Client: The target is the tail fiber assembly protein from Enterobacterales.

Target sequence: MQFFKRFTRYHPVEGEQAELAEKHNVMFLRSEDGTDWYEAQKKFATDTMKLVIDDEGIIRSFSRDITTLWPVDKSVAEVEYNTSFDDVWIDGGWQYRDGKVSPRVYTQSELIEQAERKKSSLLAEAMAAIAPLERAVKLDIATSDEITLLEVWERYSVMVNRVDTSKPEWPTPPGTSKPLEIVWPEVPDNVA

Starting minibinder: MIPLINPDGYLAIVIDEDQEEYLKDDPEILSKFRKARKRLKKKNPNARLYIVISPDGKINYFVE

Structure prediction before any mutation:
Amino acid sequence: MQFFKRFTRYHPVEGEQAELAEKHNVMFLRSEDGTDWYEAQKKFATDTMKLVIDDEGIIRSFSRDITTLWPVDKSVAEVEYNTSFDDVWIDGGWQYRDGKVSPRVYTQSELIEQAERKKSSLLAEAMAAIAPLERAVKLDIATSDEITLLEVWERYSVMVNRVDTSKPEWPTPPGTSKPLEIVWPEVPDNVA
Amino acid sequence: MIPLINPDGYLAIVIDEDQEEYLKDDPEILSKFRKARKRLKKKNPNARLYIVISPDGKINYFVE
Repeated sequence: MQFFKRFTRYHPVEGEQAELAEKHNVMFLRSEDGTDWYEAQKKFATDTMKLVIDDEGIIRSFSRDITTLWPVDKSVAEVEYNTSFDDVWIDGGWQYRDGKVSPRVYTQSELIEQAERKKSSLLAEAMAAIAPLERAVKLDIATSDEITLLEVWERYSVMVNRVDTSKPEWPTPPGTSKPLEIVWPEVPDNVA
Repeated sequence: MIPLINPDGYLAIVIDEDQEEYLKDDPEILSKFRKARKRLKKKNPNARLYIVISPDGKINYFVE
């Protein structure tokens, strides 16, 4: 199982690589140990999973086909493939440590930020739904269904705004007691 | 757009999320790229998506 520490851009100055860089605009990467990225690719096994990870171990790209990876300013790890990779994606929710892939462990500060982003997103959705309904009421052309829907969205908006995102009783690492989760109001039935 | 060389002389290209016009002639890949970008931005709005396209049509993504 291969591991190459942080690849960075380099500019070959002689030989075939320099010609490729100069005449064909080919970009080159080199790991901390001096291994060229295209040479490193030859060392990986065919059927393994390859992971591009940042300095915190967060998976930023992955493939079984090494030729589809571009690990600029990243390390590359090799692990055995298994079906647990069907859930893995590049959204920042997955980490690599000591040959293992697992869900990312978030800090309390990160969990608060995630809750604040969700709150902001839900309020923006509510504002978007409210605006046309509010206009219809203001112009005295709203249907009874539109008046009801406006009240539902306004109530939802108030409830979302009251959610306390500063209490990080969020999912903890696997194998621990599950903390209290933030309870979000149910999104109204919005027929766009 | 960044051309890449692989061990067998097989070139791939890297396309930044702001350069999707280079995908206009492949509507299937363009659709996949847009879907992946939308999915990524929902969870990580500050992340930047790139697509790698091999000459044989394989695609992959990476995030900055």

Consultant: All structures and binding effects here are computed predictions, not experimental findings.

Client: Which way does affinity move with binder substitutions Leu4 to Ile, Tyr61 to Val and Glu64 to Phe?

Consultant: Sharply downward, by prediction. Originally, Leu4 rests against target Trp70, Tyr61's backbone hydrogen-bonds to target Ser61, and Glu64 grazes target Val72. The variant cannot be placed reliably, so the cause is unclear. The starting design remains the parent.

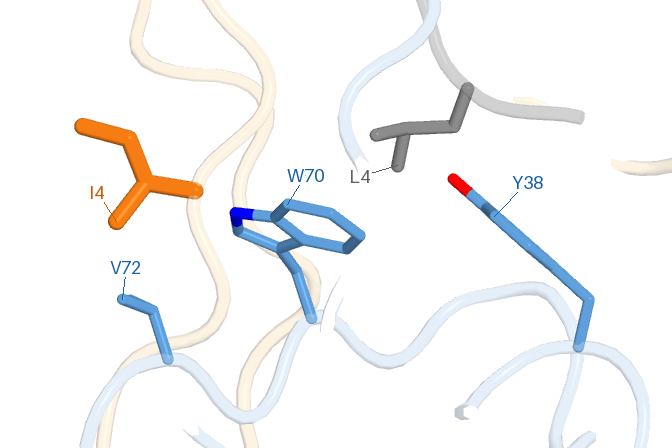
Leu4 to Ile, overlaid on the parent's pose near target Tyr38, Trp70 and Val72, with the old side chain gray, the new orange and the target blue. Dashes in these pictures mark polar contacts in a single prediction; a bond that most other predictions lack is treated as absent in the text.

Client: What would you expect from Val63 to Thr?

Consultant: Expect stronger binding. Threonine keeps valine's backbone pairing with target Arg60 and its packing against target Ile90, and adds a hydrogen bond to that isoleucine's backbone. A hydroxyl with no extra bulk probably suits this spot. Binder Asn44 also gains a bond to target Asp91's backbone. This design becomes the parent.

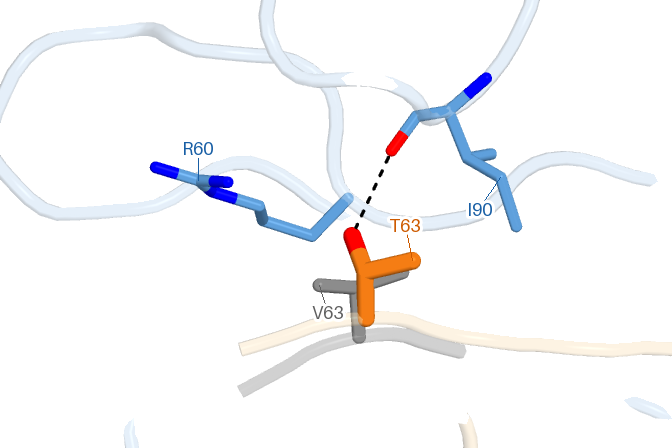
Val63 to Thr, with target Arg60 and Ile90.

Client: Is Tyr10 to Gln, with Leu40 to Trp and Thr63 to Tyr, a gain, a loss or neutral?

Consultant: A large predicted loss. In the parent, Tyr10 meets target Tyr38, Leu40 meets target Trp89 and Asp91, and Thr63 bonds to target Arg60 and Ile90. The new rings may crowd the interface, but no dependable pose confirms that.

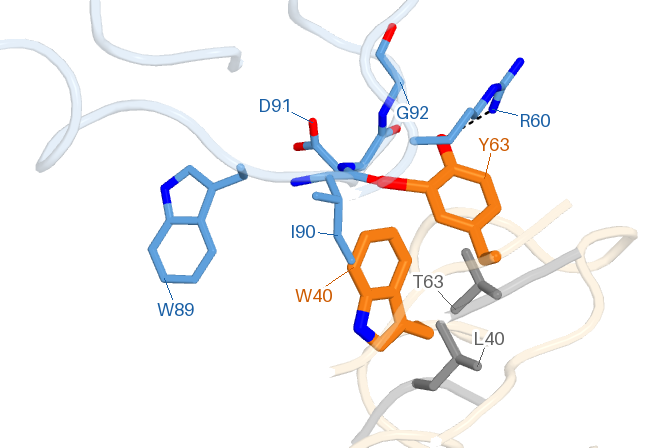
Thr63 to Tyr and Leu40 to Trp, with target Arg60, Trp89, Ile90 and Asp91.

Client: In which direction does Pro3 to Tyr shift affinity?

Consultant: Upward, in the model. Proline, in the binder's first strand, only brushes target Asn25 and Met27. Tyrosine packs against target Met27 and Trp70 and hydrogen-bonds to the latter, so its longer reach probably helps. Tyr3 joins Thr63 in the parent.

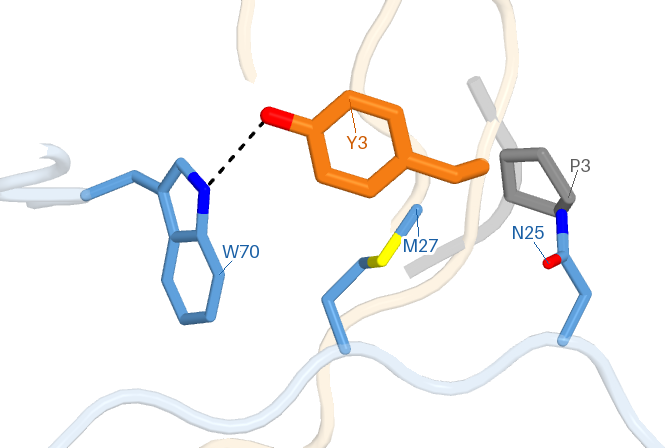
Pro3 to Tyr, with target Asn25, Met27 and Trp70.

Client: What should I expect from Leu4 to Ile, Asp8 to Tyr and Asn60 to Arg?

Consultant: Expect much weaker binding. The parent's Leu4 engages target Val26 and Met27, Asp8 makes little contact, and Asn60 bonds to target Phe62's backbone while touching target Thr68. Arginine may be too long there, but the variant has no trustworthy pose to show it.

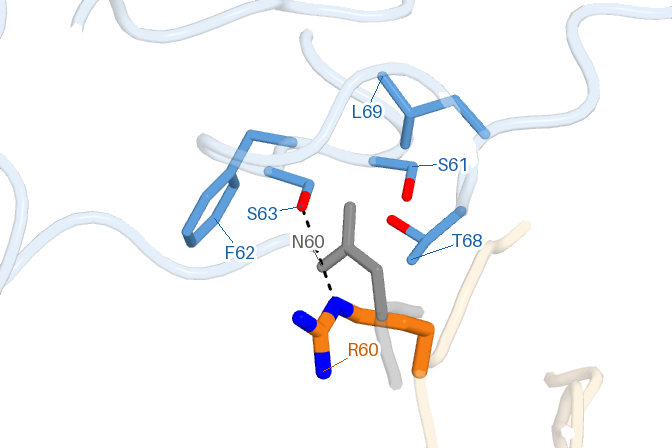
Asn60 to Arg, with target Ser61, Phe62 and Thr68.

Client: How would you label Asn6 to Phe?

Consultant: A predicted loss. Asn6 lies against target Tyr38 and bonds to it through the binder backbone. Phenylalanine gives up both interactions for contact with target Thr67, apparently a poor exchange.

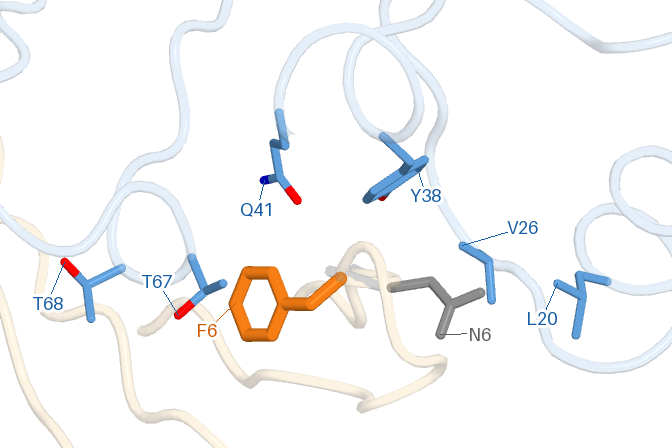
Asn6 to Phe, with target Tyr38 and Thr67.

Client: Where does Lys43 to Tyr take affinity?

Consultant: Downward, by prediction. Lys43, on the binder's second helix, sits against target Asp91, whereas tyrosine finds no lasting partner. A positive charge probably suits that acidic neighbour better.

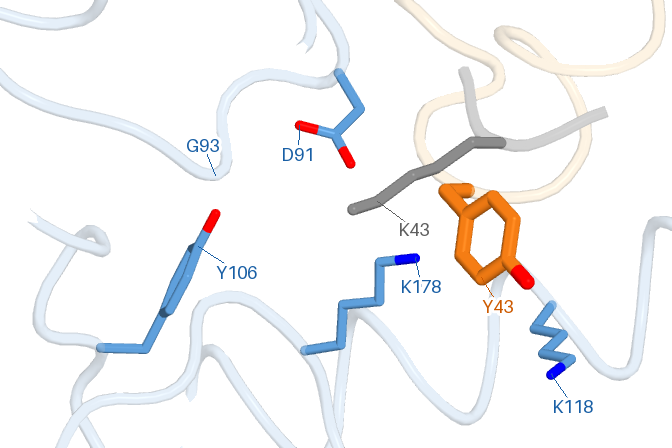
Lys43 to Tyr, with target Asp91, Gly93 and Tyr106.

Client: What would Tyr3 to Lys, Ala36 to Ser and Arg39 to Gly do?

Consultant: Expect far weaker binding. Lys3 loses tyrosine's hold on target Met27 and Trp70. Gly39 lacks the side chain that leaned on target Trp89, which binder position 36 only skims before and after. Either lost contact could matter, and glycine may also loosen the helix.

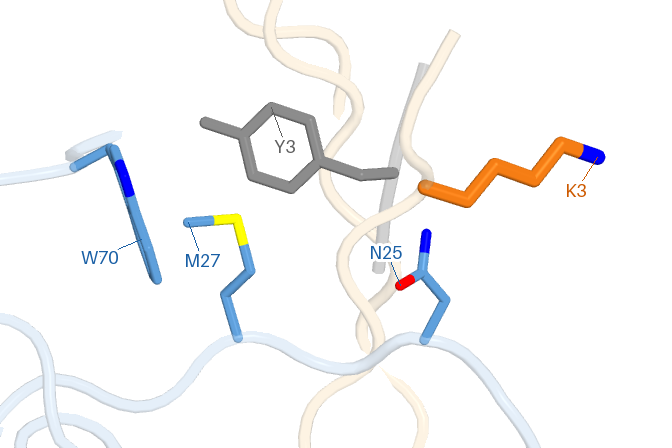
Tyr3 to Lys, with target Asn25, Met27 and Trp70.

Client: Gain, loss or neutral for Asn6 to Asp, Ala36 to Val and Phe62 to Asn?

Consultant: A large computed loss. Asp6 lets go of target Tyr38, and Val36 still scarcely reaches target Trp89. Binder position 62 trades ring packing against target Trp70 for hydrogen bonds to target Ser61 and the backbones of Thr68 and Trp70. These may not repay the cost of shedding water, though no substitution is isolated.

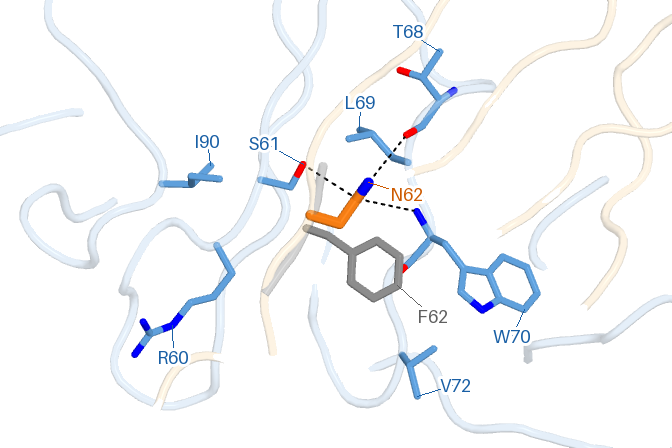
Binder Phe62 to Asn, with target Ser61, Thr68 and Trp70.

Client: Which way does binder Phe62 to Tyr move affinity?

Consultant: Downward, in the model. The ring still meets target Trp70 and now also target Ser61, so the contacts don't readily explain it. Perhaps this site prefers a wholly nonpolar ring.

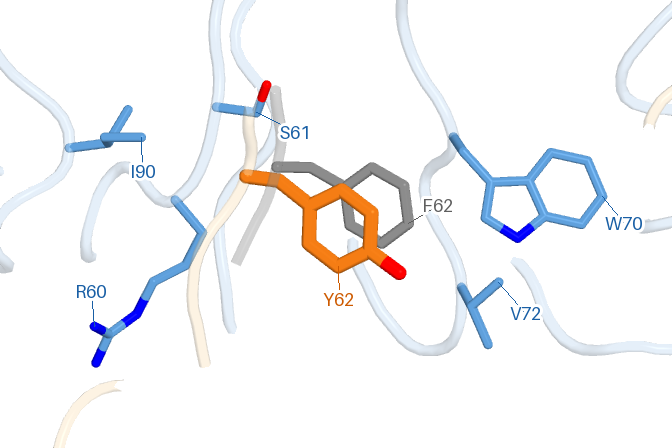
Binder Phe62 to Tyr, with target Ser61 and Trp70.

Client: What do you expect from Tyr3 to Glu?

Consultant: Expect weaker binding. Glutamate merely grazes target Asn25 and Met27, losing the packing and hydrogen bond at target Trp70. A charged group seems a poor match for that largely hydrophobic patch.

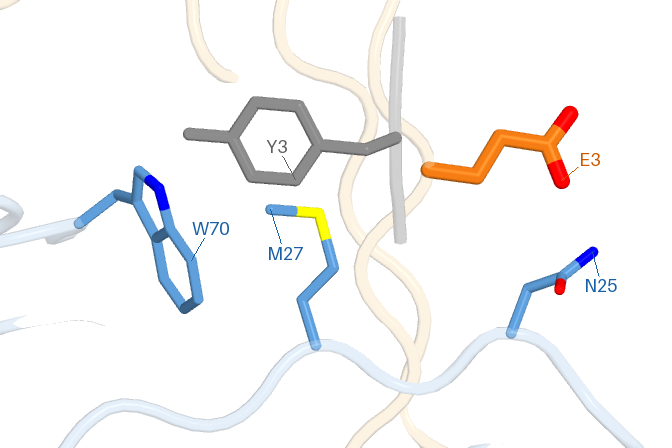
Tyr3 to Glu, with target Asn25, Met27 and Trp70.

Client: What label fits Leu11 to Ile, Ala36 to Leu and Phe62 to Ala?

Consultant: A predicted loss. Ile11 drops a faint contact with target Val26. Leu36 now packs against target Trp89, but binder Leu40 stops doing so. Ala62 cannot reach target Trp70 as the ring did, a plausible but unisolated cause.

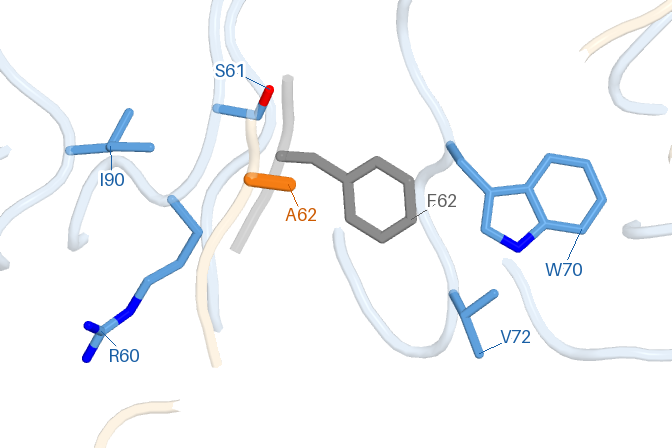
Binder Phe62 to Ala, with target Arg60, Ser61, Trp70 and Ile90.

Client: How does affinity shift with Ile2 to Phe, Ile5 to Leu and Asn6 to Leu?

Consultant: Upward, by prediction. Ile2 hardly meets target Asn25, while Phe2 settles against target Met27 and Trp70. Position 5 moves from target Trp70 to target Leu20 and Tyr38, taking over the backbone bond to that tyrosine from binder Asn6. Leu6 just brushes target Thr67. The strand appears to reseat, so credit belongs to the set, and all three enter the parent.

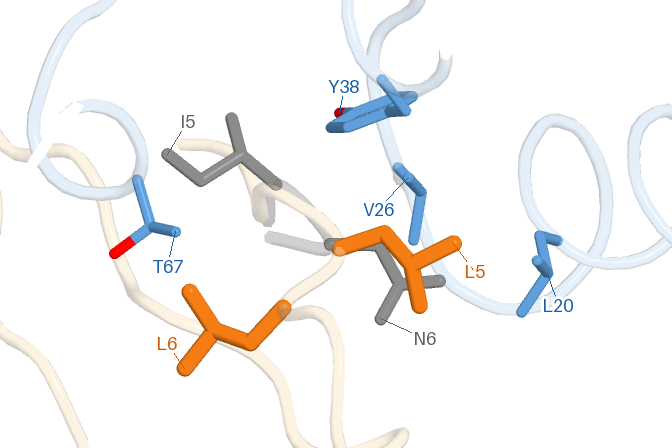
Ile5 to Leu and Asn6 to Leu, with the old binder overlaid on the new pose near target Leu20, Val26, Tyr38 and Thr67.

Client: What would you expect from Tyr3 to Trp, Leu5 to Phe and Ser54 to Gly?

Consultant: Expect much weaker binding. In this parent, Tyr3 pairs its backbone with target Asn25 and Met27; Trp3 loses that pairing. Phe5 loses leucine's grip on target Leu20 and Tyr38, and Gly54 drops a light touch on target Thr68. The larger rings may unseat the strand.

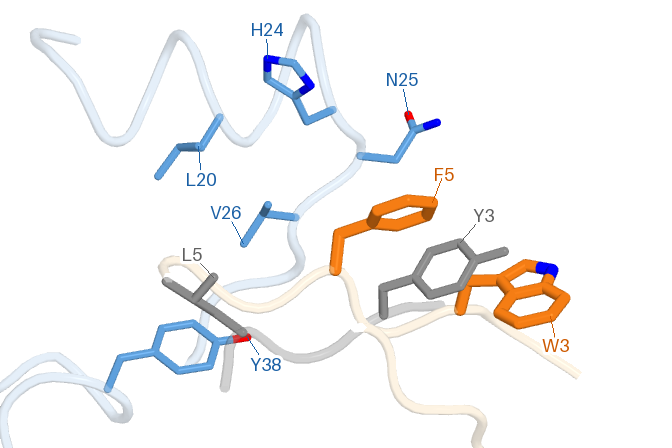
Tyr3 to Trp and Leu5 to Phe, with target Leu20, Asn25, Val26 and Tyr38.

Client: Is Tyr3 to Asn a gain, a loss or neutral?

Consultant: A modelled loss. Asparagine keeps the backbone pairing and the contact with target Val26, and even bonds to target His24's backbone. However, packing against target Asn25 disappears, and binder Lys58 leaves target Thr68. The ring's surface may be worth more than the extra bond.

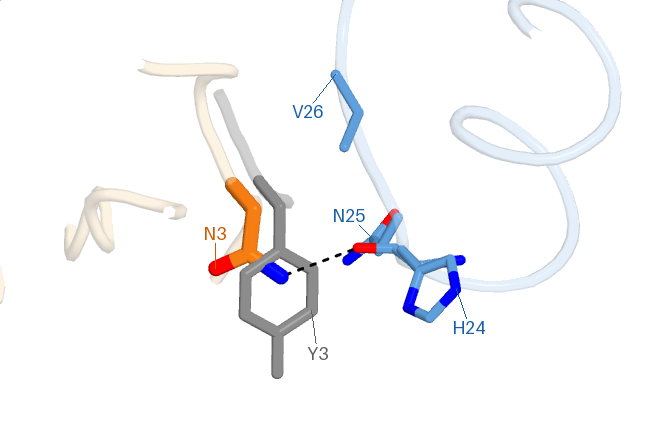
Tyr3 to Asn, with target His24, Asn25 and Val26.

Client: Which design is best overall?

Consultant: The one carrying Ile2 to Phe, Pro3 to Tyr, Ile5 to Leu, Asn6 to Leu and Val63 to Thr. It is predicted to bind far better than the start, with a confidently modelled interface.

Final sequence: MFYLLLPDGYLAIVIDEDQEEYLKDDPEILSKFRKARKRLKKKNPNARLYIVISPDGKINYFTE

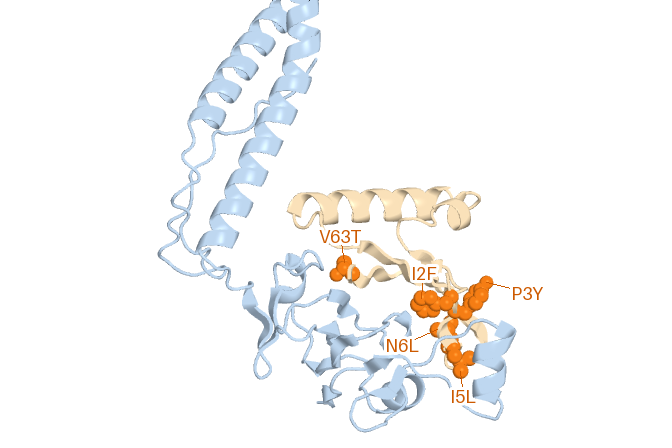
The final complex, with the target pale blue, the binder pale orange and the substituted side chains as orange spheres.

Client: What does this target want from a binder?

Consultant: The predictions favor two strands anchored by backbone hydrogen bonds and well-fitted side chains. In the binder's first strand, that means aromatic Phe2 against target Met27 and Trp70, Tyr3 along target Asn25 and Val26, and aliphatic Leu5 against target Leu20 and Tyr38. Binder Leu4 adds hydrophobic contact with target Trp70.

In the fourth strand, they favor compact, polar Asn60 by target Thr68, nonpolar Phe62 against target Trp70, and small, hydroxyl-bearing Thr63 by target Ile90, although its extra hydrogen bond is absent from the final model. On the second helix, they favor keeping long Arg39 against target Trp89 and positive Lys43 beside target Asp91.

They disfavor charged or small polar residues at binder position 3, added polarity at 62, and replacing the lysine at 43 with tyrosine. Extra bulk at 5, 40, 60 or 63 also looks risky, though that evidence comes only from combined substitutions.